# Editing a minibinder against a YpoC family protein

The target was a YpoC family protein from an unclassified Peribacillus.

Target sequence: MTDLNSLNVPAELDDPFFFPNEIEPLKKEDYQEWRNPSEVEVFSYELLFYMGEEVYSPWKSGDMHIPELFEKWRLIKKDCELFFSNRKAGLALEPMKEGIGLFFSAVYWMNEIPVKLNAWKKQMEACPVKPINLVERLSFIMERPAFYHSFRQLSELFIELEKLFVRNKLRKAKKGLSG

Starting binder sequence: SREEARRRAEAIQRRFFELLRELIARGRVDDGFEVLAALDELESSPVDDEEAQEAARRVLARPEGQL

Modelled complex:
């Protein structure tokens, strides 16, 4: 019964929405520097981090990496638009889960912490930088991720978050110029 | 159609974020705030408001060395 190559999901990420099954082993050597979101699964850095491995911590340099999360979402959004317009909502399920994961990463890294999925509602409520009514809106999306309305809501959340990201960067840049 | 208008508005939004990224990278902070305000104005308009979309396109058409 024991599969020595299977990994138990760390408690911090043990959420059946994202991890319904055991996960394939990750090689920490592949995560010593930033990798484009198109080349890695969501939460890969957090997985290794919570397993106690020494890996790159993108949440410490979120200003550099969050724009690539937004760009990956734009690619996923185009796919989802095609699936929904052709009445193939079932094909949107996995892209929507990936998009929701990218959104989690963007919110947490914007607040300079690694993603934690256990008790995420309380943690997101405590985040100072976030869209309005985030927990209610994101809970709705996660309940029915393959619904067109959930896709539209997630799209709106991403626009709102990107505006917050840009405003934050402008404020920091203005302070740096004064300083 | 309304779907076509939505697609056009979203394409304009994408161009706004590309411009904002460039202005931040160049340290053009006051220009960045002006462009962000113009994006807010577009988003507060009906999706099929052609005048709002044209005004937004004029903001995007300004040379990066000018406001």

All structures and binding effects described here were inferred by computation, and none was observed in an experiment.

## F17P + D30V

Predicted affinity for the F17P + D30V variant went down sharply. In the starting design, F17 on the binder's first helix lay against target E162, K163 and V166, while D30 on its second helix formed a salt bridge with target K174. The variant could not be placed reliably on the target. Proline tends to disrupt helices and valine cannot pair with a charge, so either edit could have contributed.

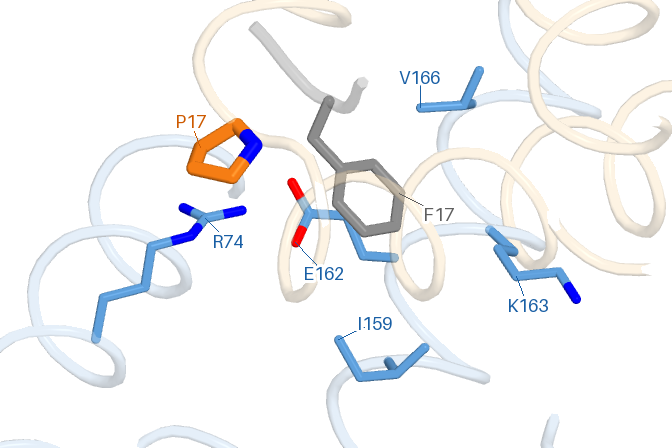
F17P overlaid on the earlier design's pose near target E162, K163 and V166, with the old side chain gray, the new one orange and target residues blue. Each close-up shows one of several predicted models, with close polar atoms joined by dashes; the description keeps to bonds found in a majority of the models.

## G32D + L39E

The G32D + L39E variant was predicted to bind much less tightly than the working design. Both edits put acids on the binder's second helix, where G32 had only grazed target L170 and L39 had rested against target K163. No trustworthy binding arrangement emerged. Aspartate may have been awkward beside the nonpolar leucine, and glutamate may have been a poor substitute for hydrophobic contact with the lysine's stem.

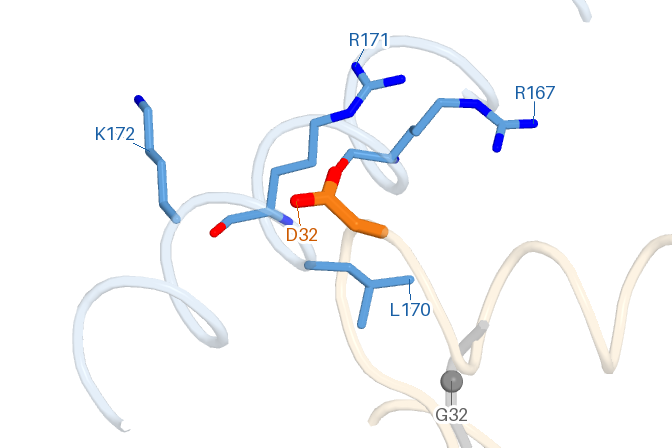
G32D overlaid on the earlier design's pose, with target R167, L170, R171 and K172.

## F17L + D40N

The F17L + D40N variant probably bound far worse, according to the prediction. Binder L17 still touched target E162 and K163 but no longer reached V166. Binder D40 had formed salt bridges with target K163 and R167, whereas neutral N40 offered only a hydrogen bond to K163.

Elsewhere, binder I24 picked up target V166, and binder R14 came close to the like charge of target K77. Lost aromatic bulk and lost charge pairing were both plausible causes.

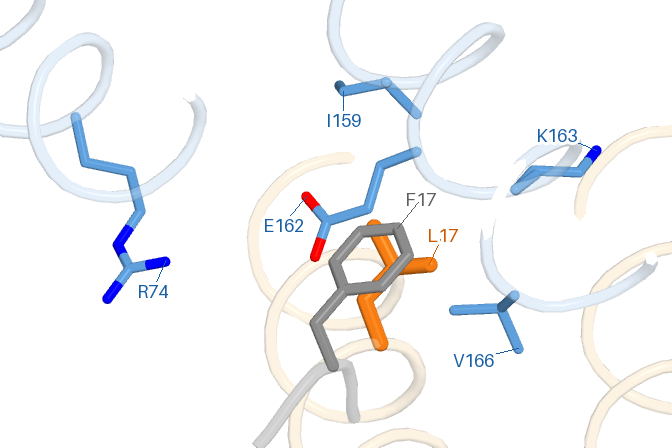
F17L with target R74, I159, E162, K163 and V166.

## E10Y + D30L

The modelled affinity conferred by E10Y + D30L trailed that of the working design by a wide margin. E10, on the binder's first helix, had made salt bridges with target K77 and R152, despite the nearby acid of target E81. Binder D30 had paired with target K174. The variant's position on the target was too uncertain to interpret, but removing acids from both ends of a largely basic site may have cost it its anchoring.

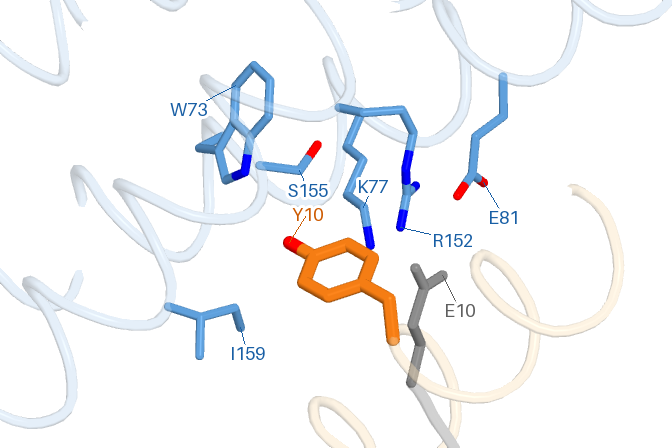
E10Y overlaid on the earlier design's pose, with target residues including K77, E81 and R152.

## G27F + F33L

The computed interaction of the G27F + F33L variant lost a great deal of strength. Binder G27 sat in the loop between the first and second helices, just brushing target L177, and binder F33 lay against target L170 and R171. No dependable complex was obtained. Glycine allows turns that other residues tolerate poorly, so phenylalanine may have strained the loop, though this pair could not separate that effect from the trimming of F33.

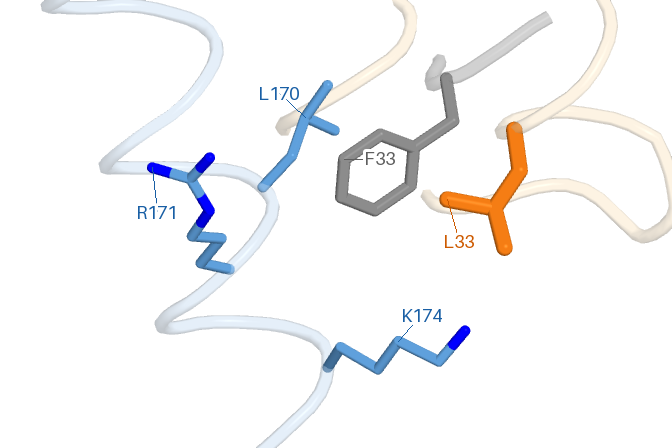
F33L overlaid on the earlier design's pose, with target L170, R171 and K174.

## R6K + V29R + D30A

Predicted affinity fell steeply for R6K + V29R + D30A, and the variant found no well-defined position on the target. Binder R6 had been near target R152, and lysine kept that positive charge. Binder V29 had nestled among target L170, A173, K174 and L177. Arginine brought a long, charged side chain to this mostly nonpolar patch just as D30A removed the acid paired with K174, a combination that plausibly caused both crowding and repulsion.

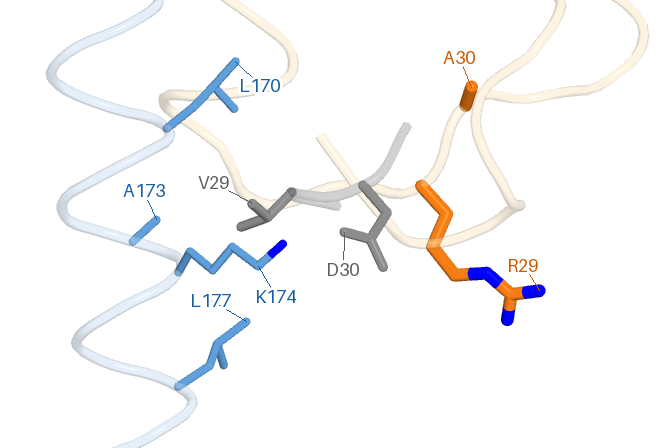
V29R + D30A overlaid on the earlier design's pose, with target L170, A173, K174 and L177.

## R21Y + S44A

On the computed evidence, the R21Y + S44A variant may well have bound more tightly than the working design. R21, on the binder's first helix, had made no lasting contact with the target. Y21 lay against target E162, F165 and V166 and also hydrogen-bonded to E162, a setting suited to tyrosine's nonpolar ring and polar tip.

Binder position 44 had no consistent target contact as serine or alanine. Tyrosine was thus the likelier contributor, although alanine could have steadied the second helix. Both edits entered the working design.

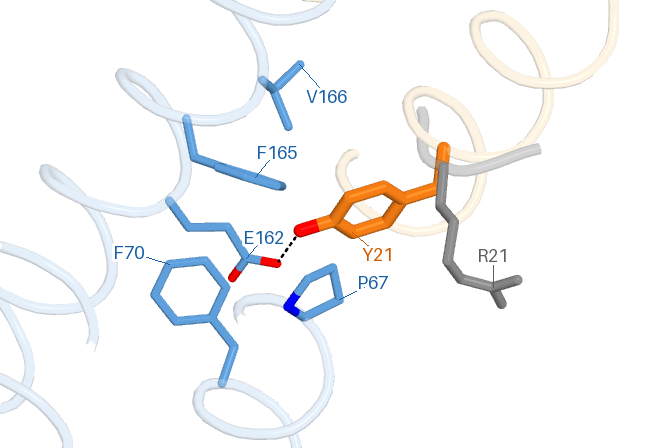
R21Y with target P67, F70, E162, F165 and V166.

## F17L + D30E + D40P

The F17L + D30E + D40P variant was expected to bind much worse. In the updated working design, binder F17 touched target I159, E162, K163 and V166, but leucine kept only E162 and K163. Binder E30 scarcely met target K174, and binder P40 replaced the salt bridges to target K163 and R167 with a backbone hydrogen bond to K163.

The binder also shifted: its V29 left target L170 and L177, and its E43 lost packing against target K163. New contacts from binder R14 to target E162 and binder L36 to target L170 apparently could not compensate.

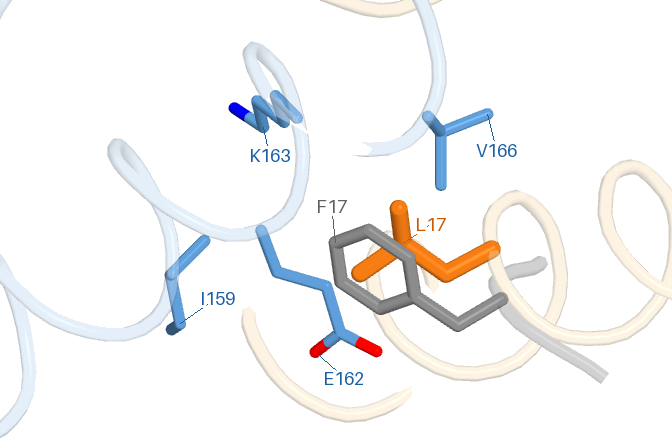
F17L with target I159, E162, K163 and V166.

## Q13F + F17N

The predicted affinity conferred by Q13F + F17N fell far short of the working design's. The pair moved an aromatic ring one turn along the binder's first helix. Q13 had only skimmed target I159, whereas F13 covered I159, E162 and K163. Binder N17 touched and hydrogen-bonded to target E162 but gave up the rest of phenylalanine's footprint, including V166.

Binder E10 gained contact with target I159, while binder V29 lost target L170 and binder D40 lost its salt bridge to target K163. A ring at position 13 seemed unable to stand in for one at 17.

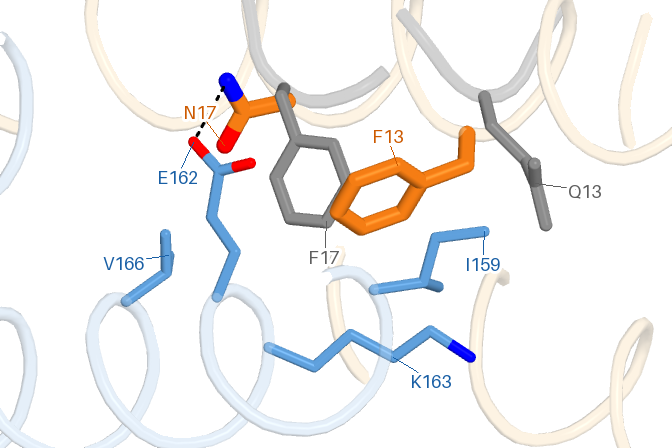
Q13F + F17N with target I159, E162, K163 and V166.

## E10A + F33G

The modelled interaction of the E10A + F33G variant weakened greatly, leaving no credible bound arrangement. Alanine removed the binder acid that had paired with target K77 and R152. Glycine removed the ring that, in the working design, lay against target L170, R171 and K174, and it may also have loosened the binder's second helix.

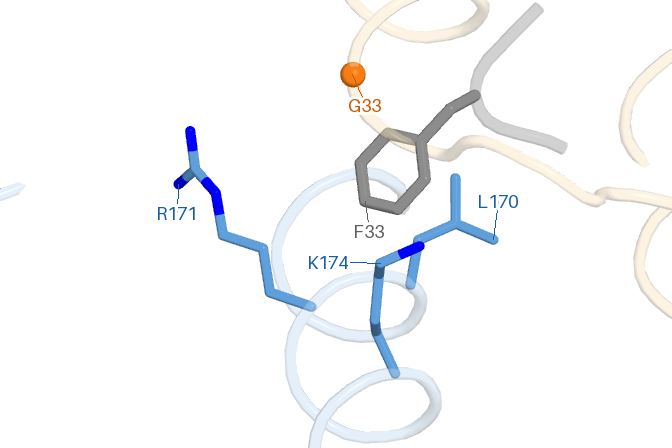
F33G overlaid on the earlier design's pose, with target L170, R171 and K174.

## F33L + E43T + S45M

Predicted affinity for the F33L + E43T + S45M variant went up. Binder L33 kept target L170 but let go of R171 and K174. Binder T43 hydrogen-bonded to target K163, replacing glutamate's packing and salt bridge there. Loop position 45 of the binder made no persistent target contact before or after.

These contacts did not explain the gain. The result did show that leucine could be tolerated at 33, which cast more suspicion on G27F in the earlier pair. All three edits were carried forward.

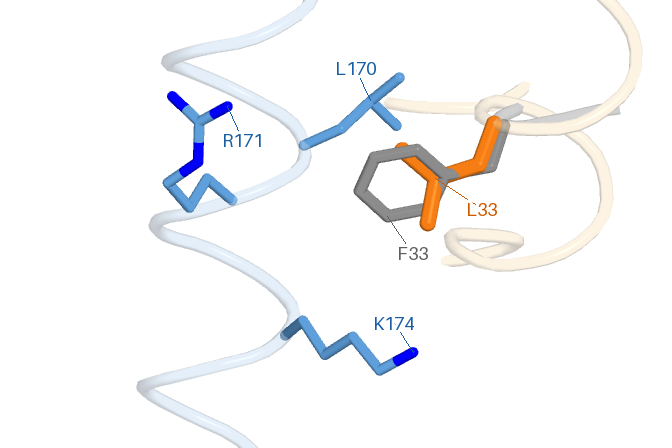
F33L with target L170, R171 and K174.

## R2Y + V59Y + P63M

The R2Y + V59Y + P63M variant was predicted to hold the target more tightly than the working design. Position 2 lay on the binder's first helix and positions 59 and 63 on its third, and none engaged the target consistently with either side chain. Elsewhere, binder R14 gained a salt bridge with target E162. An indirect effect on the binder's fold was possible, but no single edit could be credited. The working design took on all three.

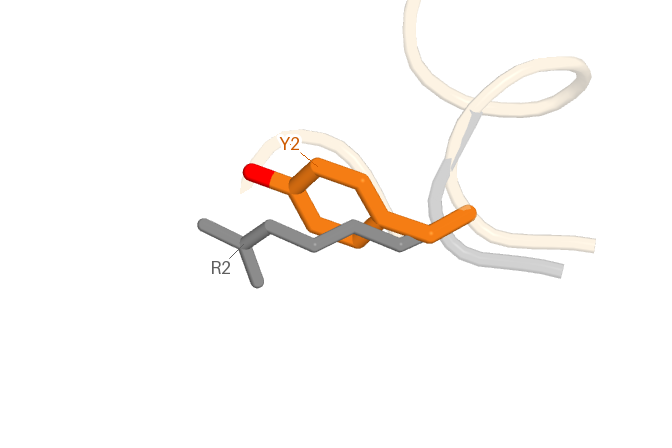
R2Y, with no target residue near enough to be drawn.

## F17L + I24Q + L36H

In the prediction, the F17L + I24Q + L36H variant probably bound worse. Binder L17 again failed to reach target V166. Binder Q24 kept isoleucine's contacts with target K169 and L170, though with a more polar side chain. Binder H36 kept leucine's contacts with target K163 and R167 and added a hydrogen bond to the K163 backbone, while binder D40 lost its salt bridge to R167. The new bond seemingly did not repay the losses in nonpolar contact and charge pairing.

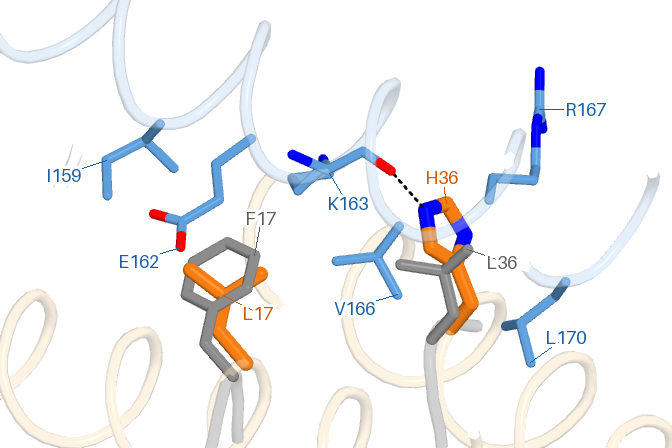
F17L + L36H with target residues including K163, V166, R167 and L170.

## E10D + Q13E + L33F

The computed affinity conferred by E10D + Q13E + L33F roughly equalled that of the working design, which was kept. The shorter binder D10 still paired with target K77 and stayed near E81, but lost R152. Binder E13, like glutamine, made only glancing contact with target I159, and binder F33 added target R171 to L170.

Binder R14 switched its salt bridge from target E162 to E71, and binder Y21 gained target P67. These changes may have offset one another, or each may have mattered little.

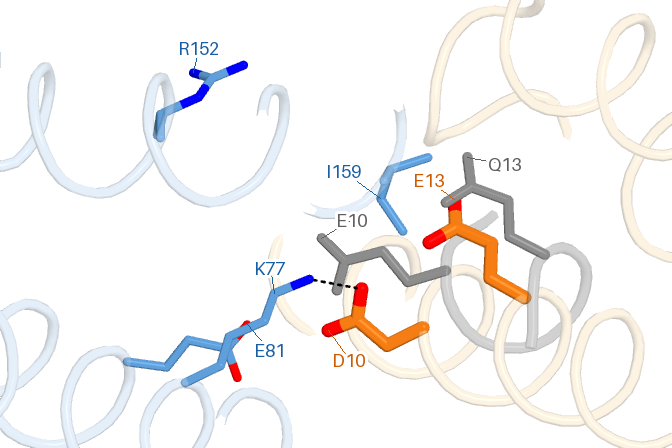
E10D + Q13E with target K77, E81, R152 and I159.

## F17M + V29A + L39I

The predicted interaction of the F17M + V29A + L39I variant was far weaker than the working design's. Binder M17 retained target E162, K163 and V166, and binder I39 retained target K163. Binder A29 kept target A173 and K174 but fell short of L170 and L177. Losing those leucines was the most visible explanation, although flexible methionine and β-branched isoleucine may also have fitted less well against the same partners.

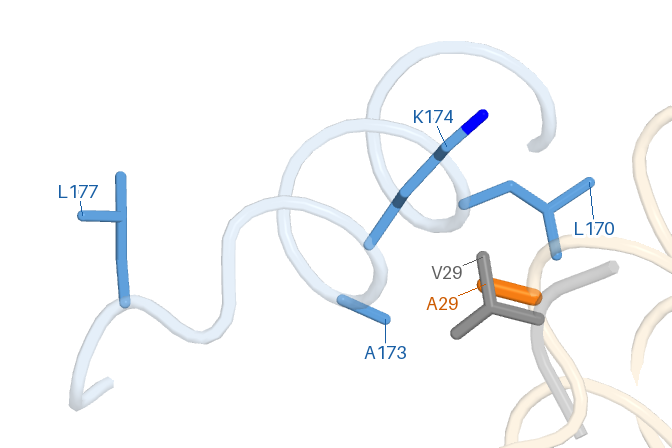
V29A with target L170, A173, K174 and L177.

## E10K + T43E

Predicted affinity for the E10K + T43E variant went down. Reversing the charge at binder position 10 removed the salt bridges to target K77 and R152 and left lysine near the like charge of K77. Binder E43 restored a salt bridge to target K163 in place of threonine's hydrogen bond, and binder Q13 gained packing against target I159. The charge reversal was the likelier liability, though the return to glutamate at 43 may have contributed.

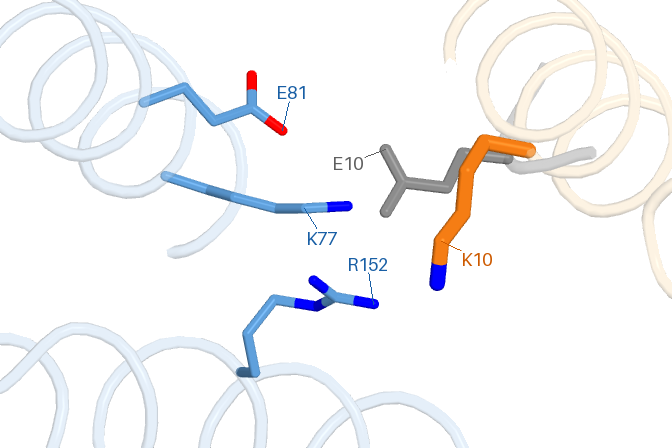
E10K with target K77, E81 and R152.

## The resulting design

The best design overall combined R2Y + R21Y + F33L + E43T + S44A + S45M + V59Y + P63M. It was predicted to bind far better than the starting design, with a confidently modelled interface.

Its sequence: SYEEARRRAEAIQRRFFELLYELIARGRVDDGLEVLAALDELTAMPVDDEEAQEAARRYLARMEGQL

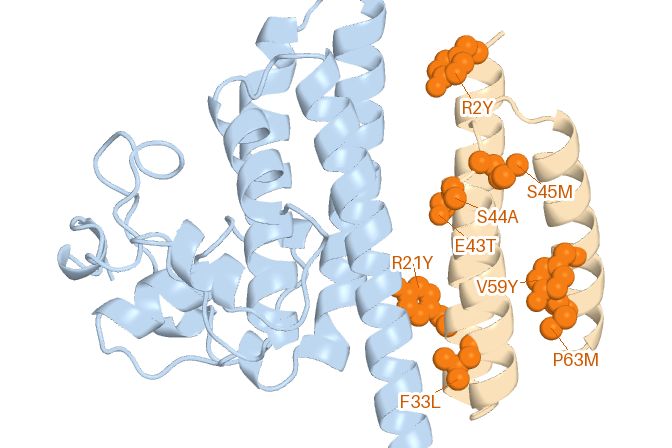
The whole final complex, with the target pale blue, the binder pale orange and side chains that differ from the start as orange spheres.

## What this target wanted from a binder

The predictions favored nonpolar contact along the target helix running from E162 to L177, flanked by acids facing its basic residues. Because edits always came in groups, each preference remained an inference.

On the binder's first helix, they favored phenylalanine at 17 against target E162, K163 and V166, and tyrosine at 21 against target E162, F165 and V166, with L20 and I24 extending the nonpolar face. On the second, they favored valine at 29 to reach target L170 and L177, leucine or phenylalanine at 33 against target L170, and leucines at 36 and 39 along target K163.

Among polar residues, they favored an acid at binder position 10 near target K77 and R152, D30 opposite target K174, and D40 opposite target K163 and R167. At binder position 43, a threonine hydrogen bond to target K163 appeared sufficient.

The changes to avoid were those that accompanied predicted losses: replacing binder F17, shrinking or charging V29, removing the acids at 10, 30 or 40, lengthening D30, substituting G27 with a bulky residue or G32 with an acid, making 24, 36 or 39 polar, and putting proline or glycine into the contacting helices.